The binder covered a surface of bacterial NADH-quinone oxidoreductase subunit E that ran from a group of helices, across several loops, to neighbouring strands. It mixed nonpolar and aromatic side chains with charged ones.

Target sequence: MAEVAFNDKARKEAEALFARYPRKVNALLPVLHLAQRENGGWLPPGWDAYVAELCETTLNHVRGVITFYNMYRDTAPGKHHIMVCTCLPCGLCGGAEVLEHLEHRLGIHPGNTTPDGLFSLEEVQCLAACDKAPLMVVNDGVPEQVTLDQIDTWIDQTRAKGA

Starting sequence of the 75-residue minibinder: GKRRRIIRFLREEGFSYEEIDDIIFFVDYLVEEEGELTEESLKIIKLWLEDLMKDFPHGKERNKEIADEIIKILQ

Here is the predicted structure of the unmutated complex.
């Protein structure tokens, strides 16, 4: 069972964050980001309670933040985290079709990771490039207009390398 | 609206989607928590933005300028 606690380096970073704010709860968001970074891009079981204790707030408050906002992940992301914009303008311009295609090709719904851990899929809000829809982003890349053929090619190449 | 203006600004500055989503989440959270954007709450919002962006690819001085522009849009 992995320990639910910051290591020494991350603990010092958290203390520096707390020192910048009038109240520890004011640092909730920066501390959650630190926790997610330190855990490989997600918040494993028990980290909601740990962060609540550090920030001197309630477990329900922290859970509300984690579940309400997509930026916090309570499942481990895949090696290649795929984000597709389906905001109203993007959805009308092919974003929904791209998302459906990815669901079919990967065999997963948004919010999930393929069983081999290679891909994860997420539906996201506006990327401010709606004139170039349909848009896809992988990991920390930039939004790119994509075709279904480009998606298929990329998936096949990525599986060949990562399989 | 103000959210879309912030997103467009950040896209033009070269931020990744993940970075933009994090920033917009902070702005949405802070606006809801503070309710009314006073000079004091805006100072706290700026601190949050700077702390979030410190590991982003831009330099520290540029991050302060970016945070200032976001605060300007919120006002």
């Amino acid at each position: 069972m992995a320990e639910v606690a910051f290591n020494d380096k991350a603990r010092k970073e958290a203390e520096a964050l707390f020192a910048r704010y009038p109240r520890k709860v004011n640092a909730l968001l920066p501390v959650l980001h630190l926790a997610q970074r330190e855990n490989g891009g997600w918040l494993p079981p028990g980290w909601d309670a740990y962060v609540a204790e550090l920030c001197e707030t309630t477990l329900n408050h922290v859970r509300g933040v984690i579940t309400f906002y997509n930026m916090y992940r309570d499942t481990a992301p895949g090696k290649h985290h795929i984000m597709v914009c389906t905001c109203l303008p993007c959805g009308l311009c092919g974003g929904a079709e791209v998302l459906e295609h990815l669901e079919h090709r990967l065999g997963i719904h948004p919010g999930n990771t393929t069983p081999d851990g290679l891909f994860s899929l997420e539906e996201v809000q506006c990327l401010a490039a709606c004139d170039k829809a349909p848009l896809m982003v992988v990991n920390d890349g930039v939004p790119e207009q994509v075709t279904l053929d480009q998606i298929d090619t990329w998936i096949d190449q990525t599986r060949a390398k990562g399989a | 609206g103000k959210r879309r203006r912030i997103i467009r600004f950040l896209r033009e500055e070269g931020f990744s989607y993940e970075e933009i989503d994090d920033i917009i989440f902070f702005v949405d959270y802070l606006v809801e928590e503070e309710g009314e954007l006073t000079e004091e709450s805006l100072k706290i919002i700026k601190l949050w933005l700077e702390d979030l962006m410190k590991d982003f690819p831009h330099g520290k001085e540029r991050n302060k300028e970016i945070a200032d522009e976001i605060i300007k849009i919120l006002q």

All structures and binding effects described here were computed, not measured. Each step altered the best design so far, called the baseline, and was compared with it. The binder's first helix initially met target Ala128, its second lay along Leu29, Tyr69, Met71 and Leu127, and its third faced Arg20, Tyr21 and His33.

## Step 1: Y17F, D22L, F26M

In predicted binding, Y17F, D22L and F26M together left the binder on par with the baseline, which was retained. Binder Phe17 kept target Leu127 and Val137 but exchanged Val124 for Pro143. Binder Leu22 moved from target Met71 to His33, while binder Met26 kept target Leu29 and lost Met71. Small gains and losses may have cancelled.

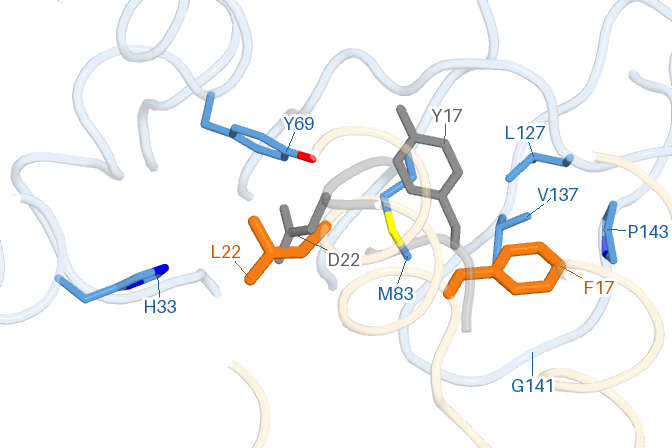
Y17F and D22L near target His33, Leu127, Val137 and Pro143, with old side chains gray, new ones orange and target residues blue. Throughout, dashed lines are the polar contacts of just the one model drawn; a bond that most other predictions lack is treated as absent in the text.

## Step 2: D21R, L30F

The D21R/L30F variant was predicted to bind more strongly and became the baseline. Binder Asp21 had made no steady contact, whereas the longer Arg21 just reached target Met83 and Glu122. Position 30 stayed clear of the target. A positive charge near target Glu122 plausibly helped, although the two changes were not separated.

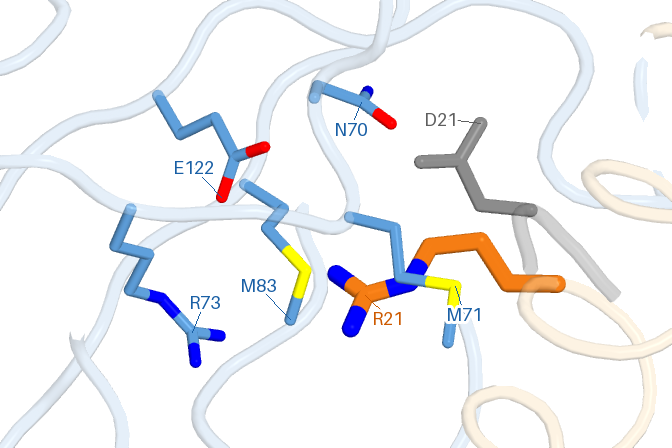
D21R near target Met83 and Glu122.

## Step 3: R11K

With R11K, the modelled complex was about as stable as before, so the baseline stood. Like arginine, binder Lys11 hydrogen-bonded to the backbone of target Ala128, but it no longer packed against that residue. The packing apparently mattered little.

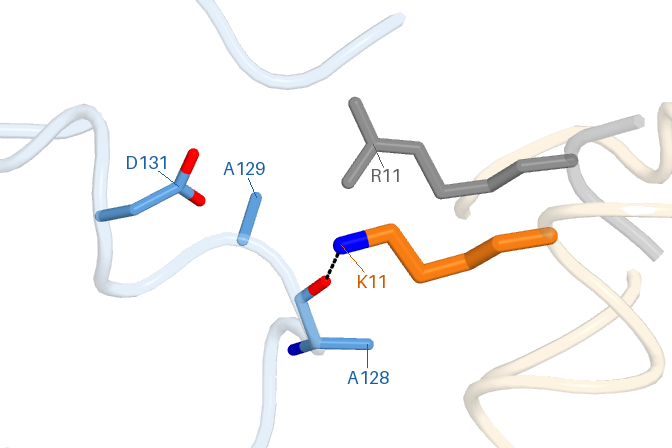
R11K near target Ala128.

## Step 4: L52W

L52W was expected to make binding weaker and was dropped. Binder residue 52 rested against target His33 as either leucine or tryptophan. Elsewhere, binder Tyr17 gained contact with target Val124, and binder Glu18 paired with target Arg73. These contacts did not explain the loss, though the bulky ring may have fitted poorly.

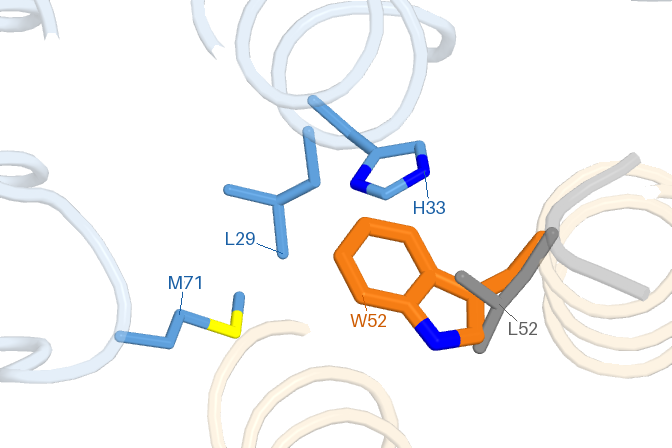
L52W near target Leu29, His33 and Met71.

## Step 5: R21V, E50Y

After R21V and E50Y, predicted binding deteriorated, and neither was kept. Binder Val21 only grazed target Met71 and no longer reached Met83 or Glu122. Replacing binder Glu50 removed a salt bridge to target Arg20, which also lost its packing against binder Leu47 and Asp51. Either lost charge could have contributed.

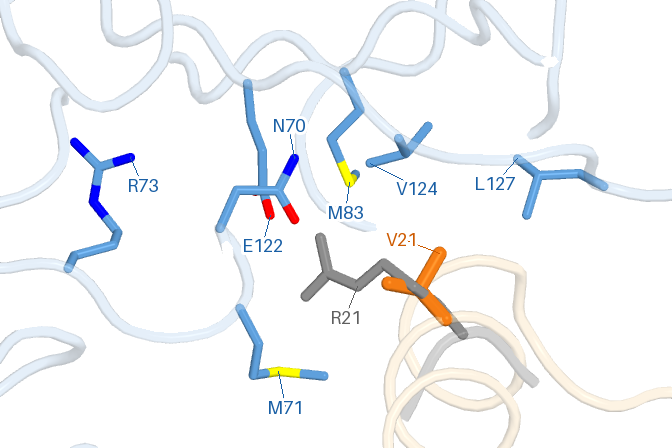
R21V near target Met71, Met83 and Glu122.

## Step 6: R3I, F26I

R3I with F26I made the binder inferior to the baseline in predicted binding, and the pair was discarded. Binder residue 3 lost a marginal contact with target Cys126. Binder Phe26 had packed against target Leu29 and Pro30, whereas Ile26 only brushed Leu29. The shorter, branched side chain probably filled this nonpolar site less well.

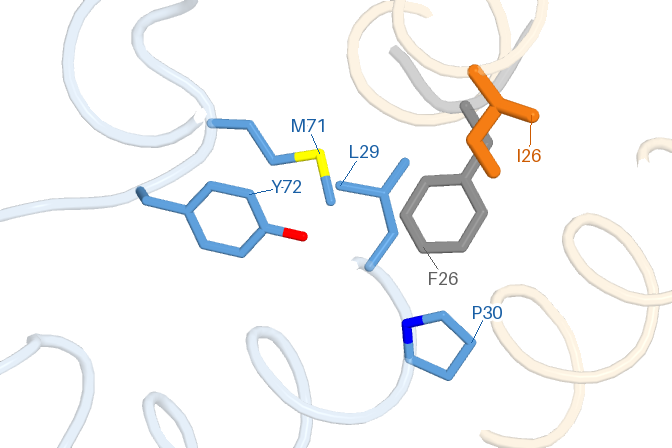
F26I near target Leu29 and Pro30.

## Step 7: F26K

The F26K variant was computed to bind less strongly and was set aside. It could not be placed reliably on the target, so its contacts were unknown. This lone change implicated binder position 26 directly: a charged lysine was presumably a poor substitute for the ring beside target Leu29 and Pro30.

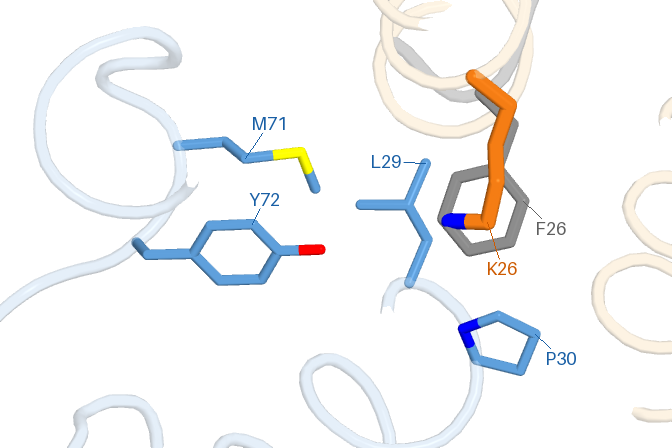
F26K near target Leu29 and Pro30.

## Step 8: Y17F

With Y17F alone, the predicted complex was more stable, and this variant became the baseline. Binder Phe17 retained target Leu127, Val137 and Pro143 and added Met83. Removing the hydroxyl likely suited this nonpolar patch, since a buried polar group is costly without a partner. In step 1, the accompanying changes or the different baseline may have masked the benefit.

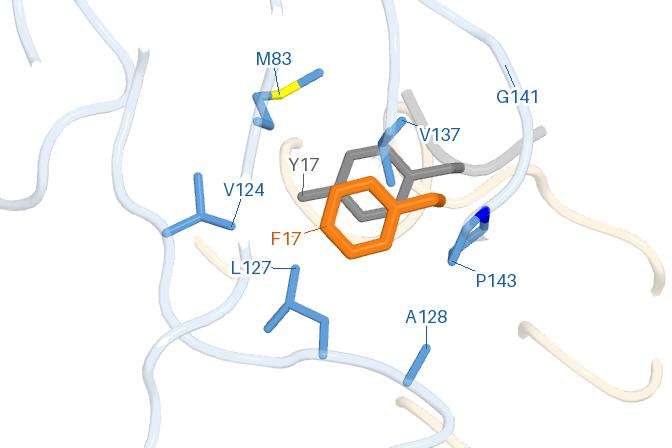
Y17F among target Met83, Leu127, Val137 and Pro143.

## Step 9: R3D, F26D

R3D and F26D were expected to make binding much weaker and were rejected. Binder position 3 had no steady contact before or after. Binder Asp26 still touched target Leu29 and formed hydrogen bonds with His33 and, through the backbone, Tyr69. However, neighbouring binder Phe25 lost target Leu29 and Tyr72. The new polar bonds probably could not repay the cost of putting a charge in a nonpolar site.

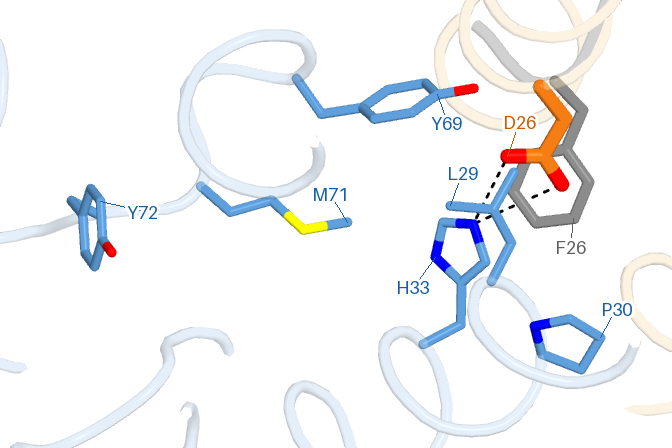
F26D near target Leu29, His33, Tyr69 and Tyr72.

## Step 10: D28E

Modelled binding deteriorated after D28E, leaving the baseline in place. Binder Asp28 had no steady partner, while Glu28 gained a backbone hydrogen bond with target Tyr69. Farther away, binder Ile44 gained target Tyr21 and binder Glu18 lost target Asp140. The contacts offered no clear cause for the decline.

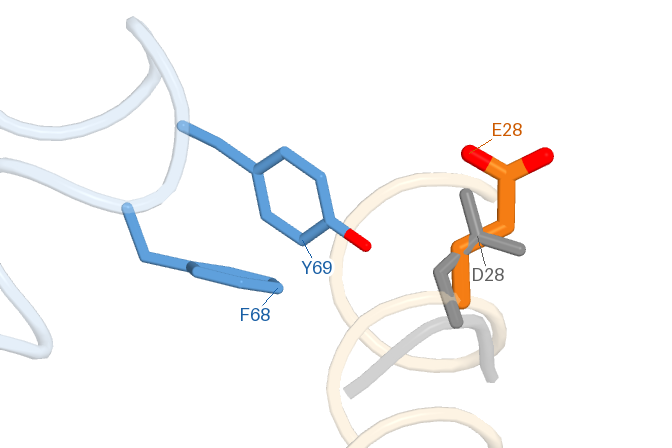
D28E near target Phe68 and Tyr69.

## Step 11: R3V, D22I, D51Y

R3V, D22I and D51Y made the binder far inferior in predicted binding, and none was retained. No trustworthy binding geometry emerged. In the baseline, binder Arg3 had no steady contact and Asp22 lay against target Met71. Binder Asp51 had packed on target Leu17 and Arg20, formed a salt bridge with Arg20 and hydrogen-bonded to Tyr21. Losing that network was a likely, though unisolated, cause.

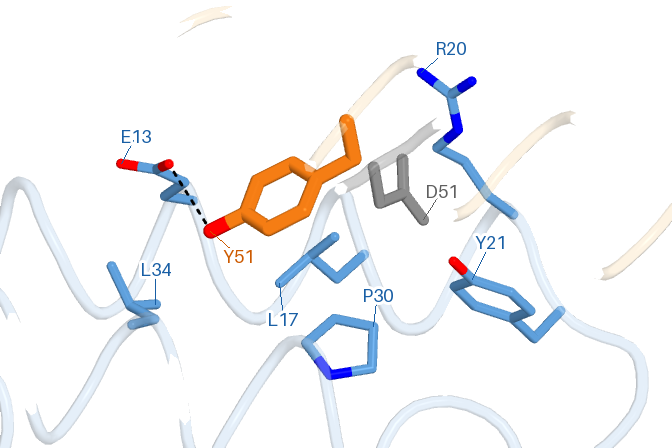
D51Y near target Leu17, Arg20 and Tyr21.

## Step 12: F25L, F26E, L52M

The F25L/F26E/L52M variant was predicted to bind far less strongly and was abandoned. Binder Phe25 had nestled among target Leu29, Tyr69, Met71 and Tyr72, but Leu25 kept only Met71. Binder Glu26 placed a charge against target Leu29 and Met71, while binder Met52 preserved contact with target His33. The loss of the adjacent aromatic rings seemed the likeliest explanation.

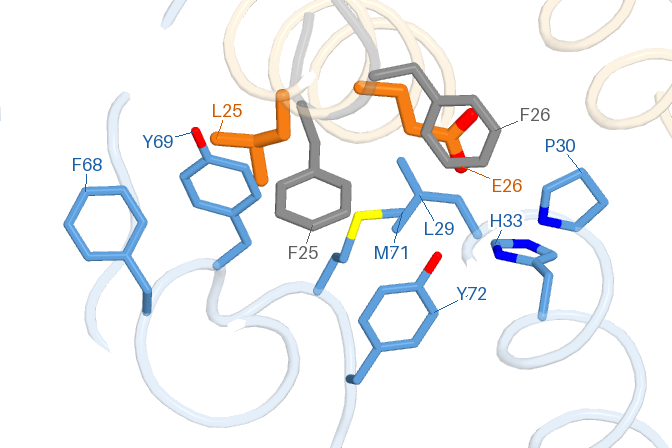
F25L and F26E near target Leu29, Tyr69, Met71 and Tyr72.

## Step 13: E18K, D22E, I24M

With E18K, D22E and I24M, the computed complex was more stable, and all three entered the baseline. Binder Glu18 had sat against target Asp140, acid beside acid, whereas Lys18 formed a salt bridge with it. Binder Glu22 kept target Met71 and also reached His33, and position 24 made no steady contact. The charge reversal was an appealing explanation but was not tested alone.

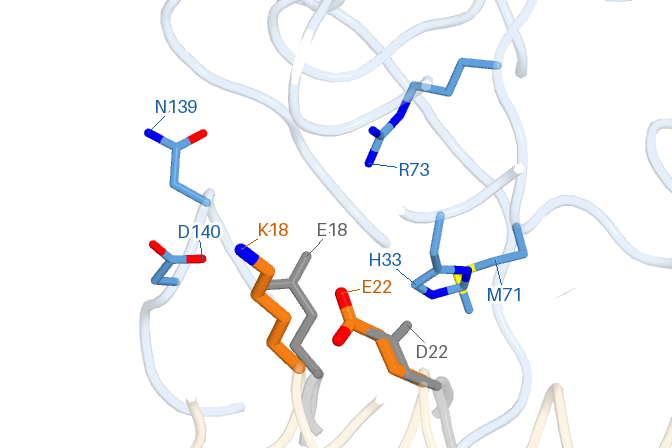
D22E and E18K near target His33, Met71 and Asp140.

## Step 14: R3V, F25Q, D51H

R3V, F25Q and D51H were expected to make binding much weaker, so the baseline stayed. The variant had no dependable placement on the target. Binder Arg3 had lacked a steady partner, but Phe25 had packed among target Leu29, Phe68, Tyr69, Met71 and Tyr72, and binder Asp51 had held target Arg20 and Tyr21. Polar glutamine was presumably ill suited to the former site, and histidine lacked the negative charge for the latter.

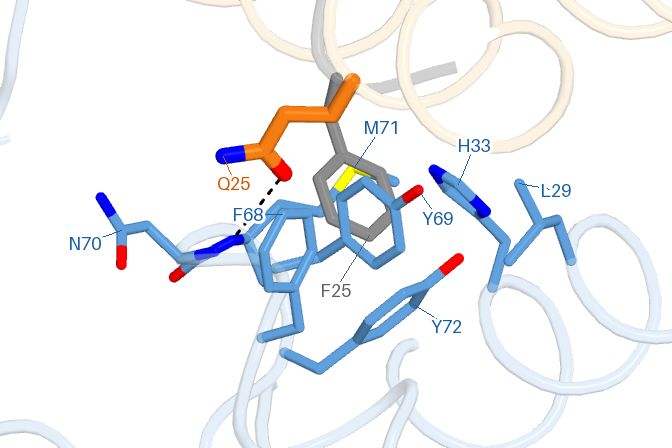
F25Q near target Leu29, Phe68, Tyr69, Met71 and Tyr72.

## Step 15: F26M, H58K

Predicted binding remained comparable after F26M and H58K, and neither was adopted. Binder Met26 kept target Leu29 but gave up His33, and binder loop position 58 stayed off the target. As in step 1, methionine appeared tolerable, perhaps because it is nonpolar like phenylalanine and more flexible than isoleucine.

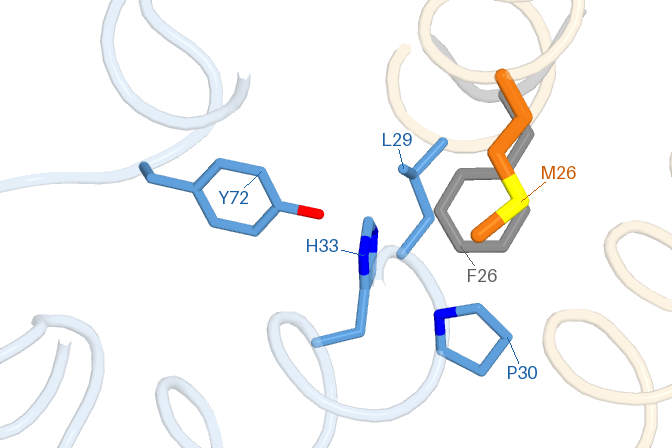
F26M near target Leu29, Pro30 and His33.

## Step 16: D28G, E50A

D28G and E50A left the binder inferior to the baseline in modelled binding and were discarded. Binder Gly28 lost the contact that Asp28 made with target Tyr69 in this baseline, and binder Ala50 could not form a salt bridge to target Arg20. As in step 5, binder Asp51 also stopped packing on target Arg20, suggesting that binder Glu50 helped position it. Glycine may additionally have loosened the helix.

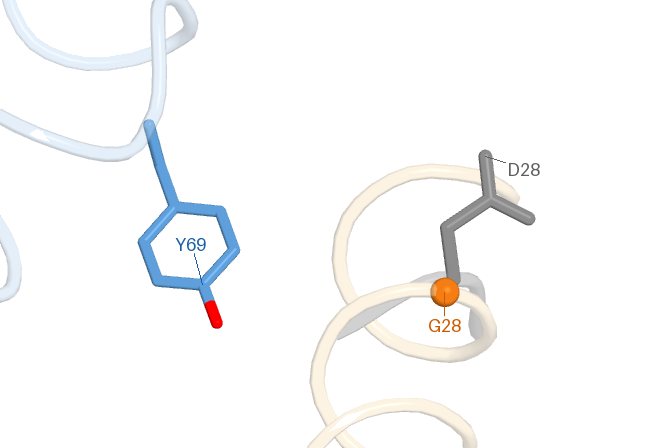
D28G near target Tyr69.

## Step 17: R21L, M24V

The R21L/M24V variant was predicted to bind less strongly and was not kept. In this baseline, binder Arg21 formed a salt bridge with target Glu122, hydrogen-bonded to Asn70 and packed on Met71 and Val124, despite lying near positively charged Arg73. Binder Leu21 touched only target Leu127, and position 24 again had no steady contact. With steps 2 and 5, this suggested a preference for arginine's reach and charge.

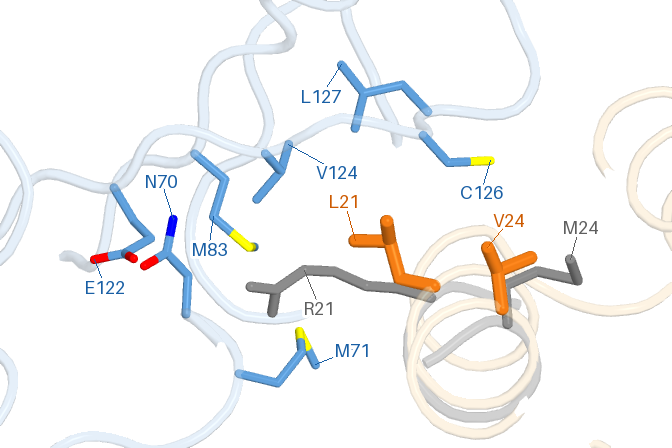
R21L and M24V near target Asn70, Met71, Glu122, Val124 and Leu127.

## Step 18: K2E, E34I

With K2E and E34I, the predicted complex was more stable, and the variant became the baseline. Neither binder position steadily touched the target before or after. Elsewhere, binder Asp28 lost target Tyr69 and binder Ile44 lost target Pro22. The contacts did not account for the gain, which might have arisen within the binder's own fold.

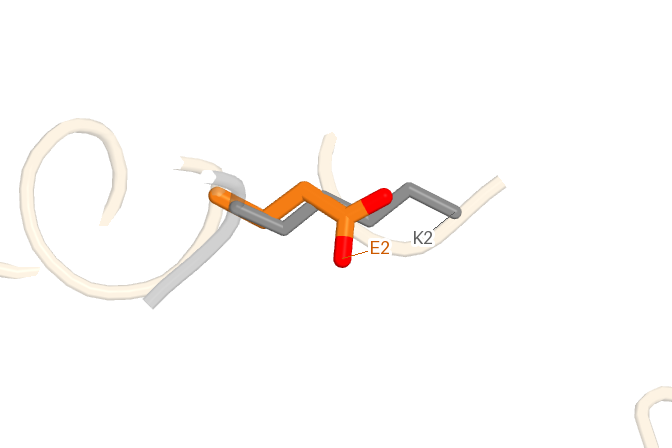
K2E, with no target residue close enough to be drawn.

## Step 19: W48L

W48L was expected to make binding weaker and was dropped. Binder Leu48 retained packing on target Tyr21 and Pro30, along with the backbone hydrogen bond to Tyr21. It lost target Leu29 and the hydrogen bond to the backbone of target Asn26. Tryptophan's broad ring and its NH donor probably both mattered, and leucine offered neither.

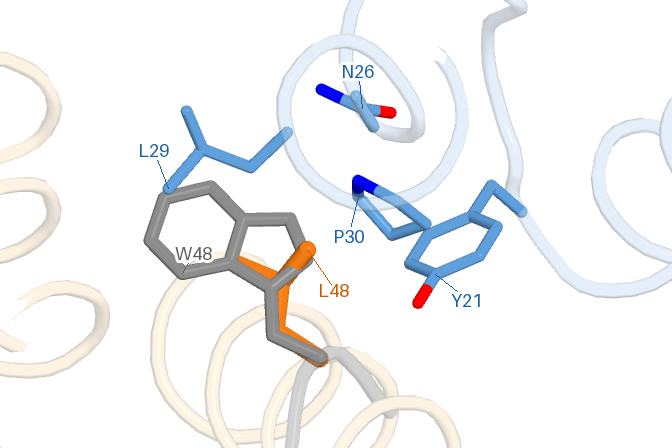
W48L near target Tyr21, Asn26, Leu29 and Pro30.

## What the target favored

The best design came from step 18 and carried K2E, Y17F, E18K, D21R, D22E, I24M, L30F and E34I. It was predicted to bind far better than the starting design, with a confidently modelled interface.

Final sequence: GERRRIIRFLREEGFSFKEIREIMFFVDYFVEEIGELTEESLKIIKLWLEDLMKDFPHGKERNKEIADEIIKILQ

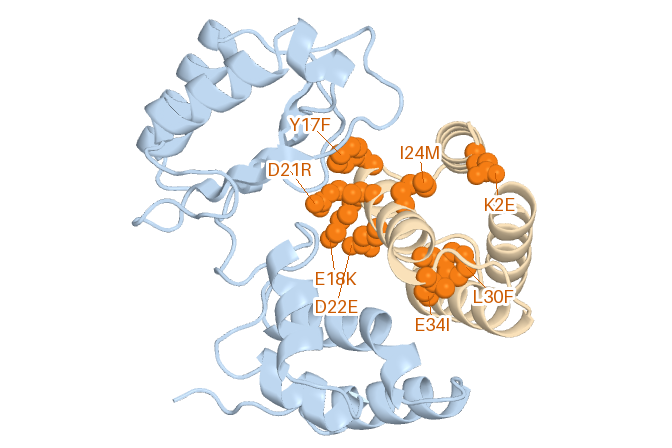
The final complex, with the target pale blue, the binder pale orange and side chains that differ from the start as orange spheres.

The predictions favored large nonpolar side chains at the heart of the interface. Binder Phe25 fitted among target Leu29, Tyr69, Met71 and Tyr72, flanked by binder Phe26 and the unvaried Tyr29, with methionine apparently acceptable at 26. Binder Trp48 combined packing on target Tyr21, Leu29 and Pro30 with a hydrogen bond to target Asn26. At binder position 17, phenylalanine suited target Leu127, Val137 and Pro143 better than tyrosine.

Around these sites, the predictions favored complementary charges: binder Lys18 for target Asp140, binder Arg21 for target Glu122, and binder Glu50 and Asp51 for target Arg20. That evidence was less direct, because these positions changed only alongside others. Arginine and lysine served about equally at binder position 11.

On the binder, the predictions argued against charge at 26, smaller or polar residues at 25, leucine at 48, tryptophan at 52, glutamate at 28 and removal of the acids at 50 and 51. An extra hydrogen bond did not by itself improve predicted binding, least of all where nonpolar packing was given up.